Researcher: The target is a methylated-DNA--[protein]-cysteine S-methyltransferase from Betaproteobacteria, and the binder is a 73-residue minibinder.

Target sequence: MKYQAIISAPFGKLGIRCSDTDLLGIEFLPVKTKAQPPLGEMAKTICAELEAYLADAKHEIDLPFELDGTHHQCNVWQAMLDIPCGQTLTYGELAKQIGSSAQAVGQACGSNPIPVVIPCHRVVGKTGLGGFMRHAEGDSLDIKHWLLAHEGAL

Starting design: HSFASPELRAAVREALATSRRLQARLPPGDGDRRFLAGWSRRIRAAETPRSLRRLVHRLRFYLRIVERHLARQ

Predicted structure:
Amino acid sequence: MKYQAIISAPFGKLGIRCSDTDLLGIEFLPVKTKAQPPLGEMAKTICAELEAYLADAKHEIDLPFELDGTHHQCNVWQAMLDIPCGQTLTYGELAKQIGSSAQAVGQACGSNPIPVVIPCHRVVGKTGLGGFMRHAEGDSLDIKHWLLAHEGAL
Amino acid sequence: HSFASPELRAAVREALATSRRLQARLPPGDGDRRFLAGWSRRIRAAETPRSLRRLVHRLRFYLRIVERHLARQ
């Protein structure tokens, strides 16, 4: 896997994939992963935006992105982008907004290729946080908890 | 959008023009058509260059998805 940058976060590392013009992917990496300075101007811009958000939850990230996804996945991702910092929706509430089901929304949330930027952490279960990321490490819910606490949503 | 640079204003015009073209290809009552129509209002309501740029980026992303969807039909 080739990243154009790897930056530090309080919960570990963030691996950044981008083209010359668009953010393509963000991955959560273990804290032991070596940091990597940004390769190219787009990567520098992405790092600056992410670092600004990590320093201040109210920083509204402003990045172009290009993602692959089904029509439904993209509708879910767009709906998540409308959830303000400091707020959450349940899977059922978001499903109602787009004419879907809570189960289908949950699956699309787990397939989010650019977490943090598309705020899938802001979608929660009725009785708890729910899941986080399709391929969770043992600490995936700790990352979700950190992001929500950082935003003042807990 | 008098607060926006010429480049940002051009990006807005281009994105909205593409949106209108794609809306015309979608049947009345189509969910994508309604969603794209709502974006024109959101863009017109933007009050800062940063919020406007963010909305344009999101619209461009959605337009590409609709375009790919239409191409597969």
């Amino acid at each position: 896997m080739k990243y154009q940058a790897i930056i530090s976060a309080p919960f570990g590392k963030l691996g950044i994939r981008c083209s010359d013009t668009d953010l393509l992917g963000i991955e959560f990496l273990p804290v032991k992963t070596k940091a990597q300075p940004p390769l190219g101007e787009m990567a520098k811009t992405i790092c600056a935006e992410l670092e600004a958000y990590l320093a201040d939850a109210k920083h509204e990230i402003d990045l172009p992105f290009e993602l692959d996804g089904t029509h439904h996945q993209c509708n879910v991702w767009q709906a998540m982008l409308d959830i303000p910092c400091g707020q959450t929706l349940t899977y059922g509430e978001l499903a109602k907004q787009i004419g879907s089901s809570a189960q289908a929304v949950g699956q699309a949330c787990g397939s989010n290729p650019i977490p943090v930027v598309i705020p899938c952490h802001r979608v929660v279960g009725k009785t708890g946080l729910g899941g986080f990321m399709r391929h969770a490490e043992g600490d995936s819910l700790d990352i979700k908890h950190w992001l929500l606490a950082h935003e003042g949503a807990l | 959008h008098s607060f926006a640079s010429p480049e940002l204003r051009a990006a807005v015009r281009e994105a909205l023009a593409t949106s209108r073209r794609l809306q015309a290809r979608l049947p009345p009552g189509d969910g994508d058509r309604r969603f794209l129509a709502g974006w024109s209002r959101r863009i017109r309501a933007a009050e800062t260059p940063r919020s406007l740029r963010r909305l344009v980026h999101r619209l461009r992303f959605y337009l590409r998805i609709v375009e790919r969807h239409l191409a597969r039909q």

How does this design sit on the target?

Modeller: The structures are computed, and every verdict on binding comes from a predicted interface score, with nothing measured. The binder's third helix makes most of the contacts. Its Arg50, Arg53 and Arg54 face an acidic patch formed by target Glu49, Glu60 and Asp62. Further along, binder Arg58 pairs with target Asp82, and binder Phe61 rests against target Phe65, Leu67, Cys74 and Gln78. From the second helix, Asp32 reaches target His71 and Arg42 reaches target Asp82.

Researcher: What happens with the binder mutations Arg50Tyr and Arg53Tyr together?

Modeller: Predicted binding is weaker. Arg50 forms a salt bridge with target Glu49, and Arg53 with target Asp62. The variant cannot be placed reliably, but losing positive charge beside an acidic patch is a plausible cause.

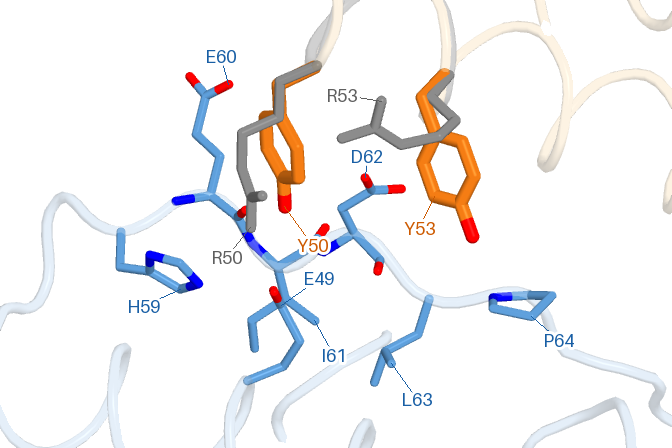
Arg50Tyr and Arg53Tyr are overlaid on the earlier pose, with old side chains gray, new ones orange, and target residues, including Glu49 and Asp62, blue. The close-ups each come from a single predicted structure, whose polar contacts are dashed; a bond that most other predictions lack is treated as absent in the text.

Researcher: And Arg53Tyr alone?

Modeller: It is also inferior to the start by the score. The tyrosine's position is uncertain, but a neutral ring cannot replace the salt bridge to target Asp62, which suggests this pairing matters in itself.

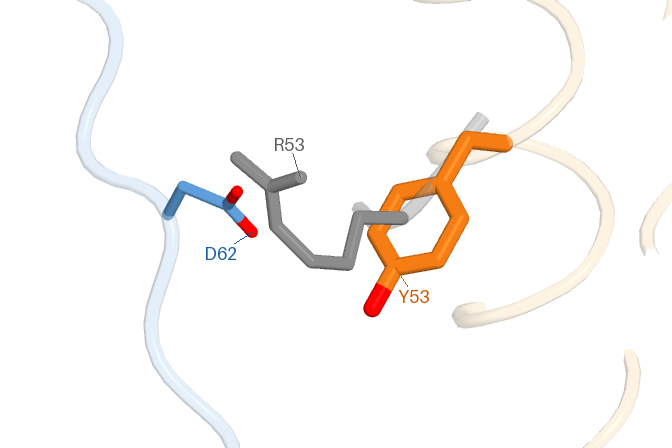
Arg53Tyr is shown beside target Asp62.

Researcher: How does Arg58Ile fare in the starting design?

Modeller: Computed binding goes down. Arg58 hydrogen-bonds to target Gln78 and lies against Leu81, besides pairing with Asp82. Isoleucine's side chain offers no polar bonds, which may be the cost here, though the model finds no dependable arrangement for it.

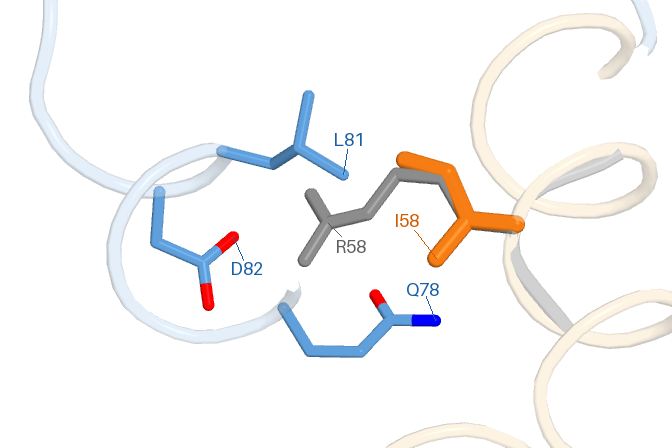
Arg58Ile is laid onto the earlier pose near target Gln78, Leu81 and Asp82.

Researcher: What about Asp32Ile, on the second helix?

Modeller: Predicted affinity is lower. Asp32 touches target His71 and hydrogen-bonds to it. Where isoleucine would sit is unresolved, but its hydrocarbon side chain could not keep that bond.

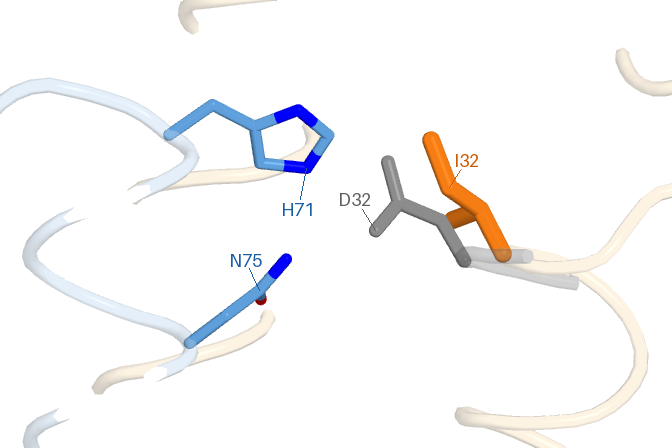
Asp32Ile is overlaid on the earlier pose beside target His71 and Asn75.

Researcher: Suppose Arg50Tyr comes with His69Thr.

Modeller: That is expected to be a weaker binder than the start. It removes both the arginine that pairs with target Glu49 and the histidine that leans on target His71. With no trustworthy placement and neither mutation tested alone, the blame cannot be divided.

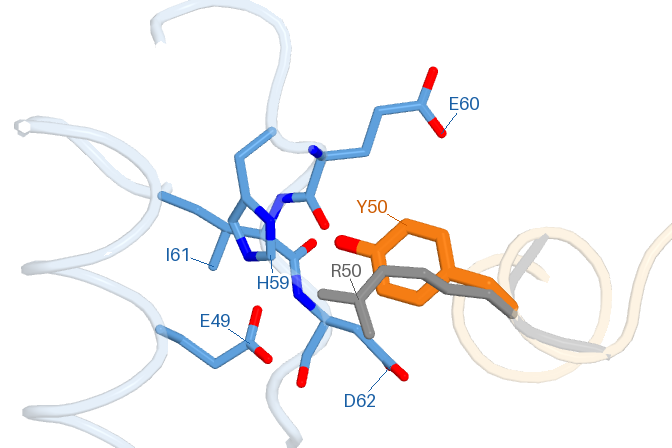
Arg50Tyr is superimposed on the earlier pose near target Glu49, His59, Glu60 and Asp62.

Researcher: What do Arg50Lys and His57Val do together?

Modeller: They lower predicted affinity. Beyond its salt bridge, Arg50 hydrogen-bonds to target His59 and the Glu60 backbone, while binder His57 bonds to target Asp62 and rests on Leu63 and Pro64. Lysine keeps the charge but lacks arginine's branched array of hydrogen-bond donors, and valine is nonpolar. Either could matter, as the new contacts are unclear.

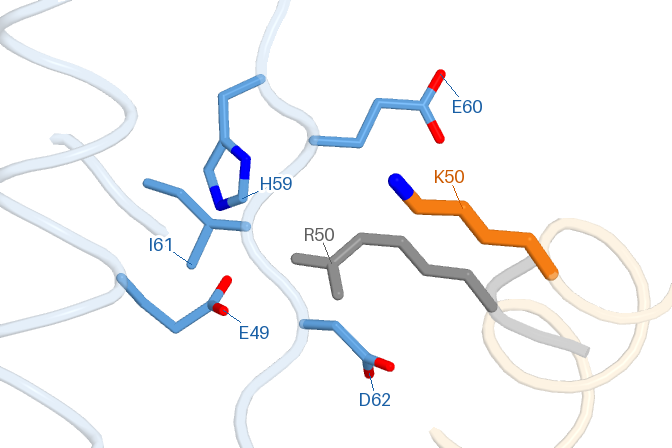
Arg50Lys appears with target Glu49, His59, Glu60 and Asp62.

Researcher: And Arg50Met by itself?

Modeller: Computed binding drops, and this round isolates position 50. Methionine is long and flexible but uncharged. Its placement is uncertain, so I can only infer that length is no substitute for arginine's polar links to target Glu49, His59 and Glu60.

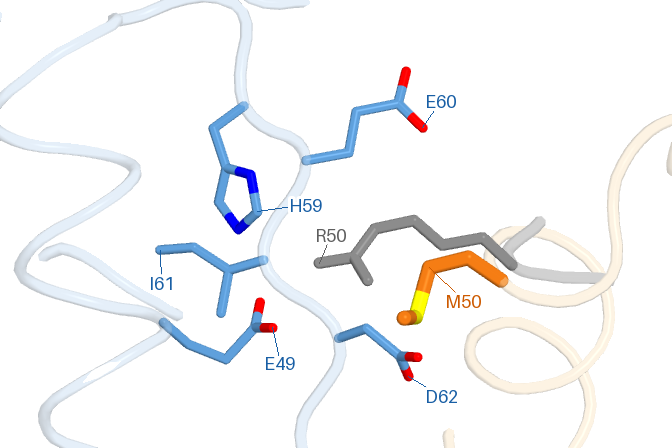
Arg50Met is laid onto the earlier pose among target Glu49, His59, Glu60 and Asp62.

Researcher: What does Asp32Tyr give?

Modeller: Weaker predicted binding than the start. Tyrosine can form hydrogen bonds, but its bulk may not suit the aspartate's place beside target His71. There is no reliable geometry to confirm that.

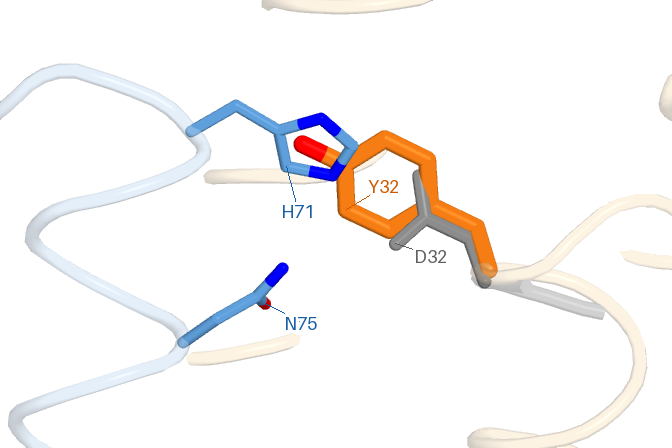
Asp32Tyr is superimposed on the earlier pose with target His71 and Asn75.

Researcher: How about Ile65Leu, on the third helix?

Modeller: It is inferior by the score. Ile65 nestles against target His71 and Cys74, whereas the leucine variant has no well-defined fit. The two side chains are equal in size but branch differently, so shape probably matters here.

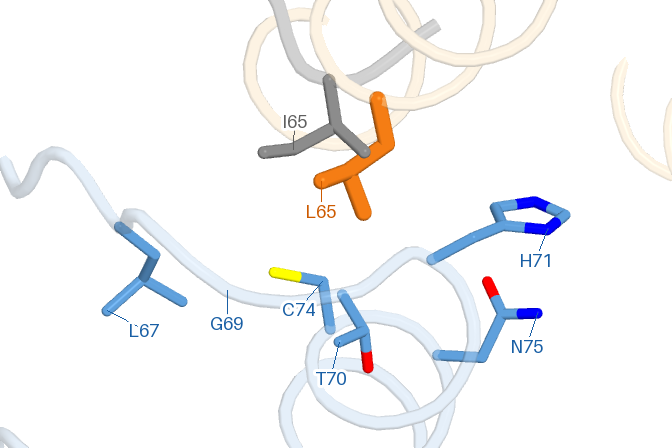
Ile65Leu is shown near target Leu67, His71, Cys74 and Asn75.

Researcher: What comes of Asp32Gln with Arg50Asn?

Modeller: Predicted affinity falls. Neutral amides replace the aspartate at target His71 and the arginine at the acidic patch. Asparagine is probably too short to span that patch, but the complex is poorly defined and either mutation could contribute.

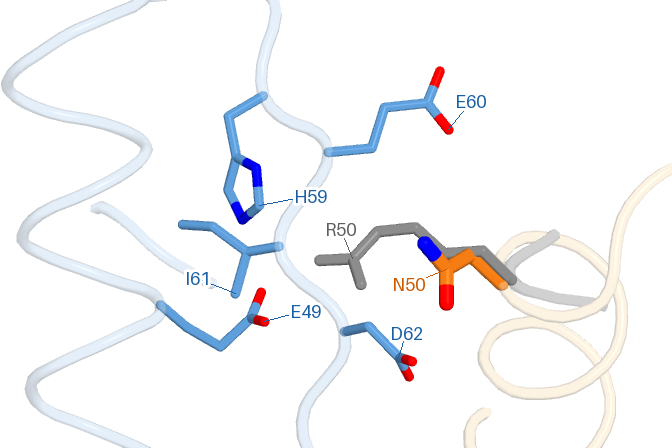
Arg50Asn is overlaid on the earlier pose beside target Glu49, His59, Glu60 and Asp62.

Researcher: And Arg58Phe?

Modeller: This too is expected to bind more weakly than the start. A phenyl ring might cover target Leu81, but it gives up arginine's side-chain bonds to target Gln78 and Asp82. The prediction leaves the ring's position unsettled.

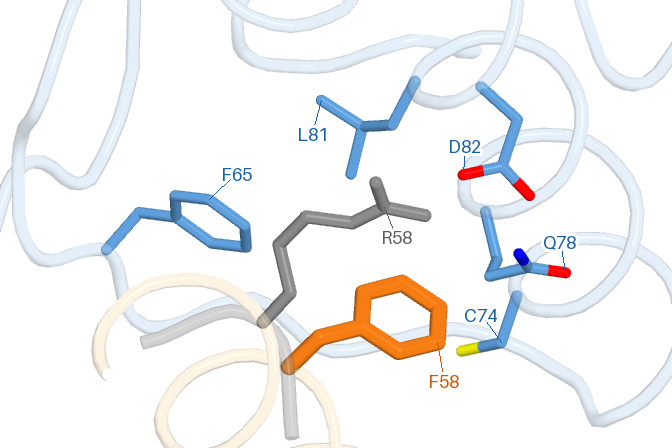
Arg58Phe appears with target Phe65, Gln78, Leu81 and Asp82.

Researcher: What does Phe35His do, on the second helix?

Modeller: Predicted binding is far stronger, and this becomes the best design so far. Phe35 only grazes target Gln78, and His35 holds no consistent contact. Elsewhere, binder Arg54 settles against target Glu60, while binder Tyr62 loses its hydrogen bond to target Asn75. A smaller, more polar ring may suit this edge, but the contacts don't explain so large a gain.

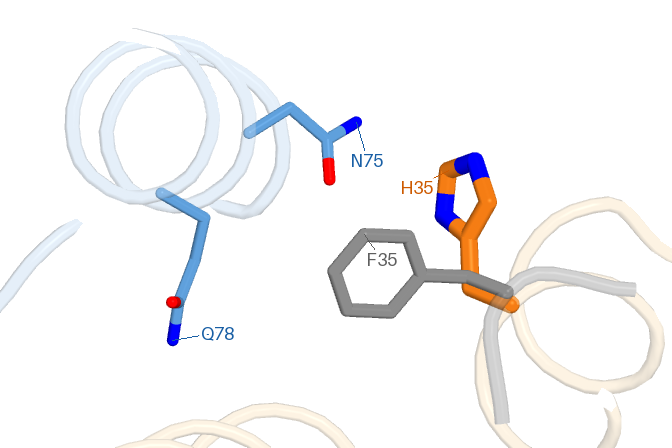
Phe35His is shown near target Asn75 and Gln78.

Researcher: With His35 carried forward, what about Gly31Val?

Modeller: Computed binding goes down. Neither residue keeps contact with the target, so there is no direct explanation. Valine might disturb the packing of the binder's second helix.

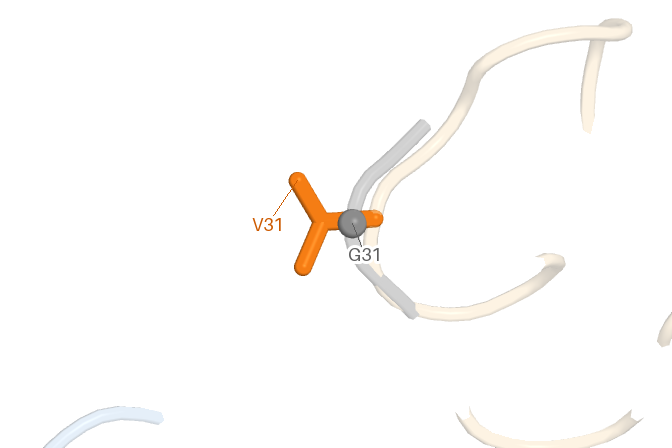
Gly31Val is shown with no target residue near enough to draw.

Researcher: And Trp39Asp, on the same helix?

Modeller: It is inferior by the score to the best design so far. Trp39 just brushes target Gln78, and Asp39 has no steady partner. Binder His35 and Tyr62 now touch target Gln78, while Arg50 loses a salt bridge it had with target Asp62. Removing a large ring may change how the helices sit, and an added negative charge may be unwelcome near an acidic surface.

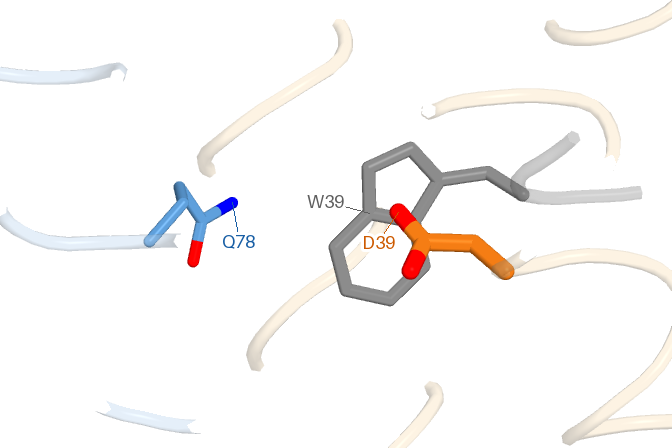
Trp39Asp appears beside target Gln78.

Researcher: How does Ile65Val compare?

Modeller: Predicted affinity is higher, so Val65 joins His35 in the best design so far. Valine touches target His71 and Cys74 as isoleucine does, and the gain comes despite binder Arg50 losing its salt bridge to target Asp62. The contacts leave it unexplained. Since leucine fared worse in the starting design, this site may favor a compact side chain that branches next to the backbone.

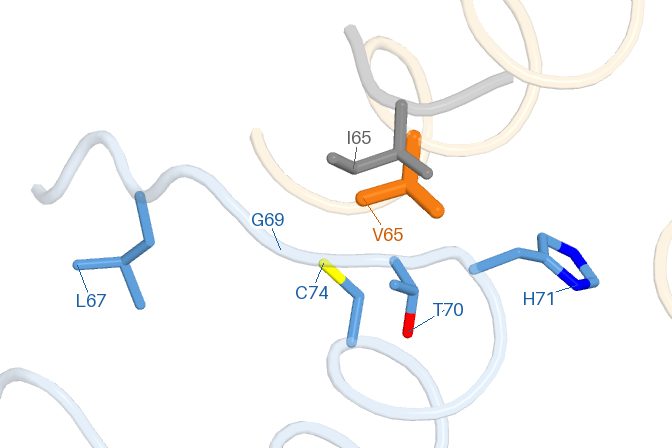
Ile65Val is shown with target Leu67, His71 and Cys74.

Researcher: What happens when Asp32Gln is added to that design?

Modeller: Predicted binding weakens. Glutamine keeps the hydrogen bond to target His71 and also lies against it, so that bond alone seems insufficient. Taken with the isoleucine and tyrosine results, this suggests aspartate's charge or short reach matters.

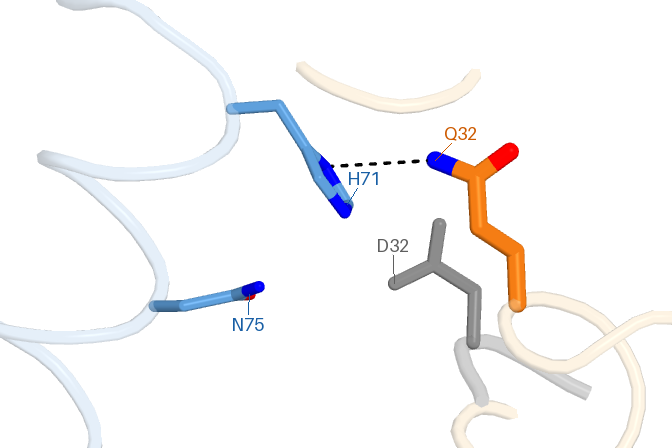
Asp32Gln appears next to target His71 and Asn75.

Researcher: And Phe61Trp, on the third helix?

Modeller: Computed binding is about unchanged, and the mutation is not kept. Tryptophan retains the contacts with target Phe65, Leu67 and Cys74, adds Glu66, Trp77 and Gln78, and hydrogen-bonds to the Leu67 backbone. However, binder His57 loses its hydrogen bond to target Asp62 and its hold on Leu63. The gains and losses may cancel.

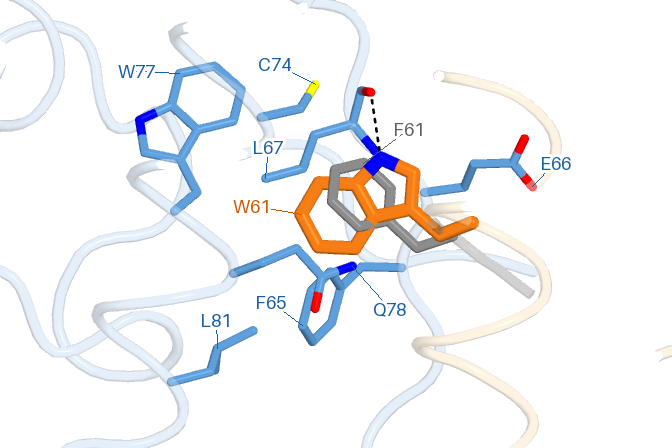
Phe61Trp is shown among target Phe65, Glu66, Leu67, Cys74, Trp77 and Gln78.

Researcher: What about Arg58Ile and Phe61Trp together?

Modeller: Predicted affinity is far higher, and both enter the best design so far. Ile58 trades arginine's bonds to target Gln78 and Asp82 for nonpolar contact with Phe65, while still touching Leu81. Trp61 covers target Phe65, Leu67 and Cys74 and extends to Trp77 and Gln78. On the second helix, Asp32 gains a hydrogen bond to target Asn75, and His35 and Trp39 engage target Gln78, though binder Arg54 loses a bond to the backbone of target Ile61.

Because Trp61 alone changed little, Ile58 evidently helps in its presence. The pair may form a continuous hydrophobic surface and leave target Gln78 available to the second helix. Ile58 lowered computed binding in the starting design, but that also lacked His35 and Val65, so the reversal cannot be assigned to Trp61 alone.

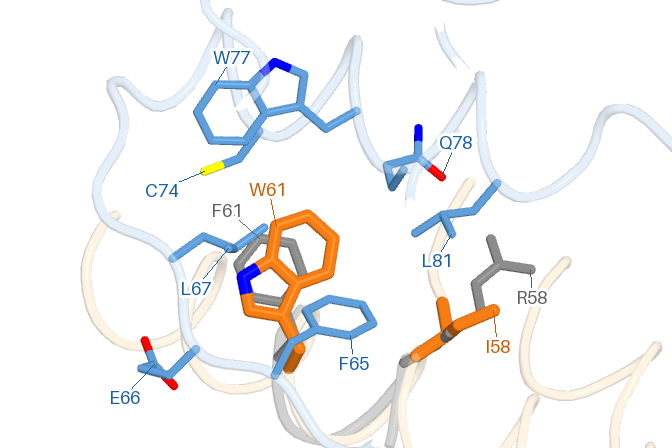
Arg58Ile and Phe61Trp appear with target Phe65, Leu67, Cys74, Trp77, Gln78, Leu81 and Asp82.

Researcher: From there, what do Asp32His and Trp39Tyr do?

Modeller: The variant is expected to be a much weaker binder. His32 still bonds to target His71 but loses Asn75. Tyr39 still bonds to target Gln78 but lacks tryptophan's contact with Leu81 and Asp82. Binder Arg42, Tyr62 and His69 also lose contacts, although Trp61 and Arg68 gain bonds to the backbone of target Leu67. The second helix's grip probably loosens, but the two mutations' effects cannot be separated.

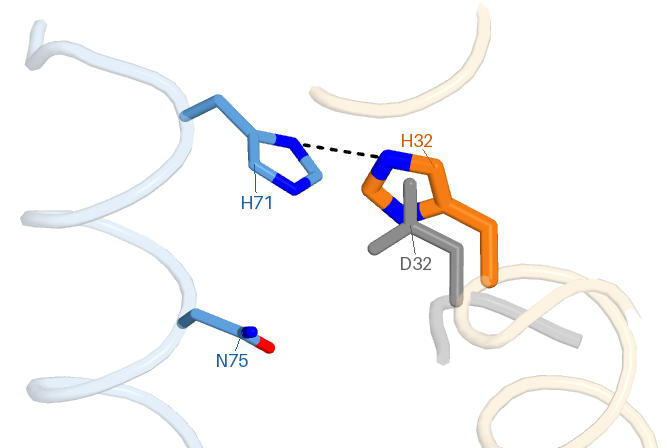
Asp32His is shown beside target His71 and Asn75.

Researcher: Which design ranks highest overall?

Modeller: The one carrying Phe35His, Arg58Ile, Phe61Trp and Ile65Val. Its predicted binding is far stronger than the start's, and its interface is modelled with confidence.

Final design: HSFASPELRAAVREALATSRRLQARLPPGDGDRRHLAGWSRRIRAAETPRSLRRLVHILRWYLRVVERHLARQ

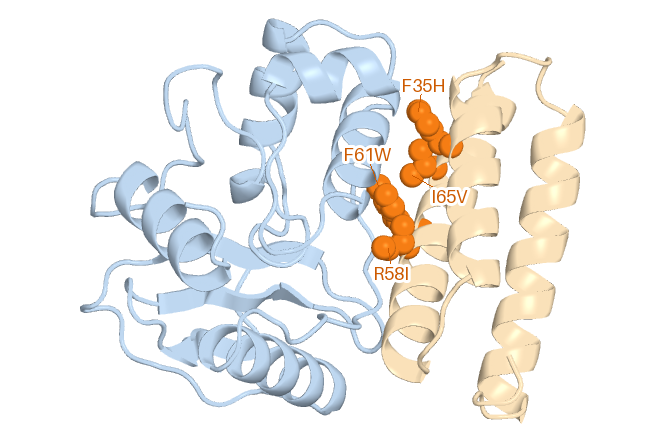
The final complex shows the target in pale blue and the binder in pale orange, with side chains that differ from the start as orange spheres.

Researcher: So what does this target want from a binder?

Modeller: The predictions favor a charged anchor beside a hydrophobic center. Arginines at binder positions 50 and 53 meet the target's acidic patch, with binder His57 bonding alongside. In the center, Ile58 and Trp61 together cover the surface around target Phe65, Leu67 and Leu81, and a compact valine at binder position 65 sits against target Cys74.

On the second helix, they favor a short, acidic Asp32 for target His71 and Asn75, a polar His35 that reaches target Asn75 and Gln78 in the final model, and the broad ring of Trp39 over target Leu81 and Asp82.

They disfavor removing the anchoring arginines, replacing Asp32 or Trp39, and putting valine at binder position 31 or leucine at 65. A hydrophobic residue at 58 depends on its surroundings: isoleucine is favored here only alongside His35, Trp61 and Val65.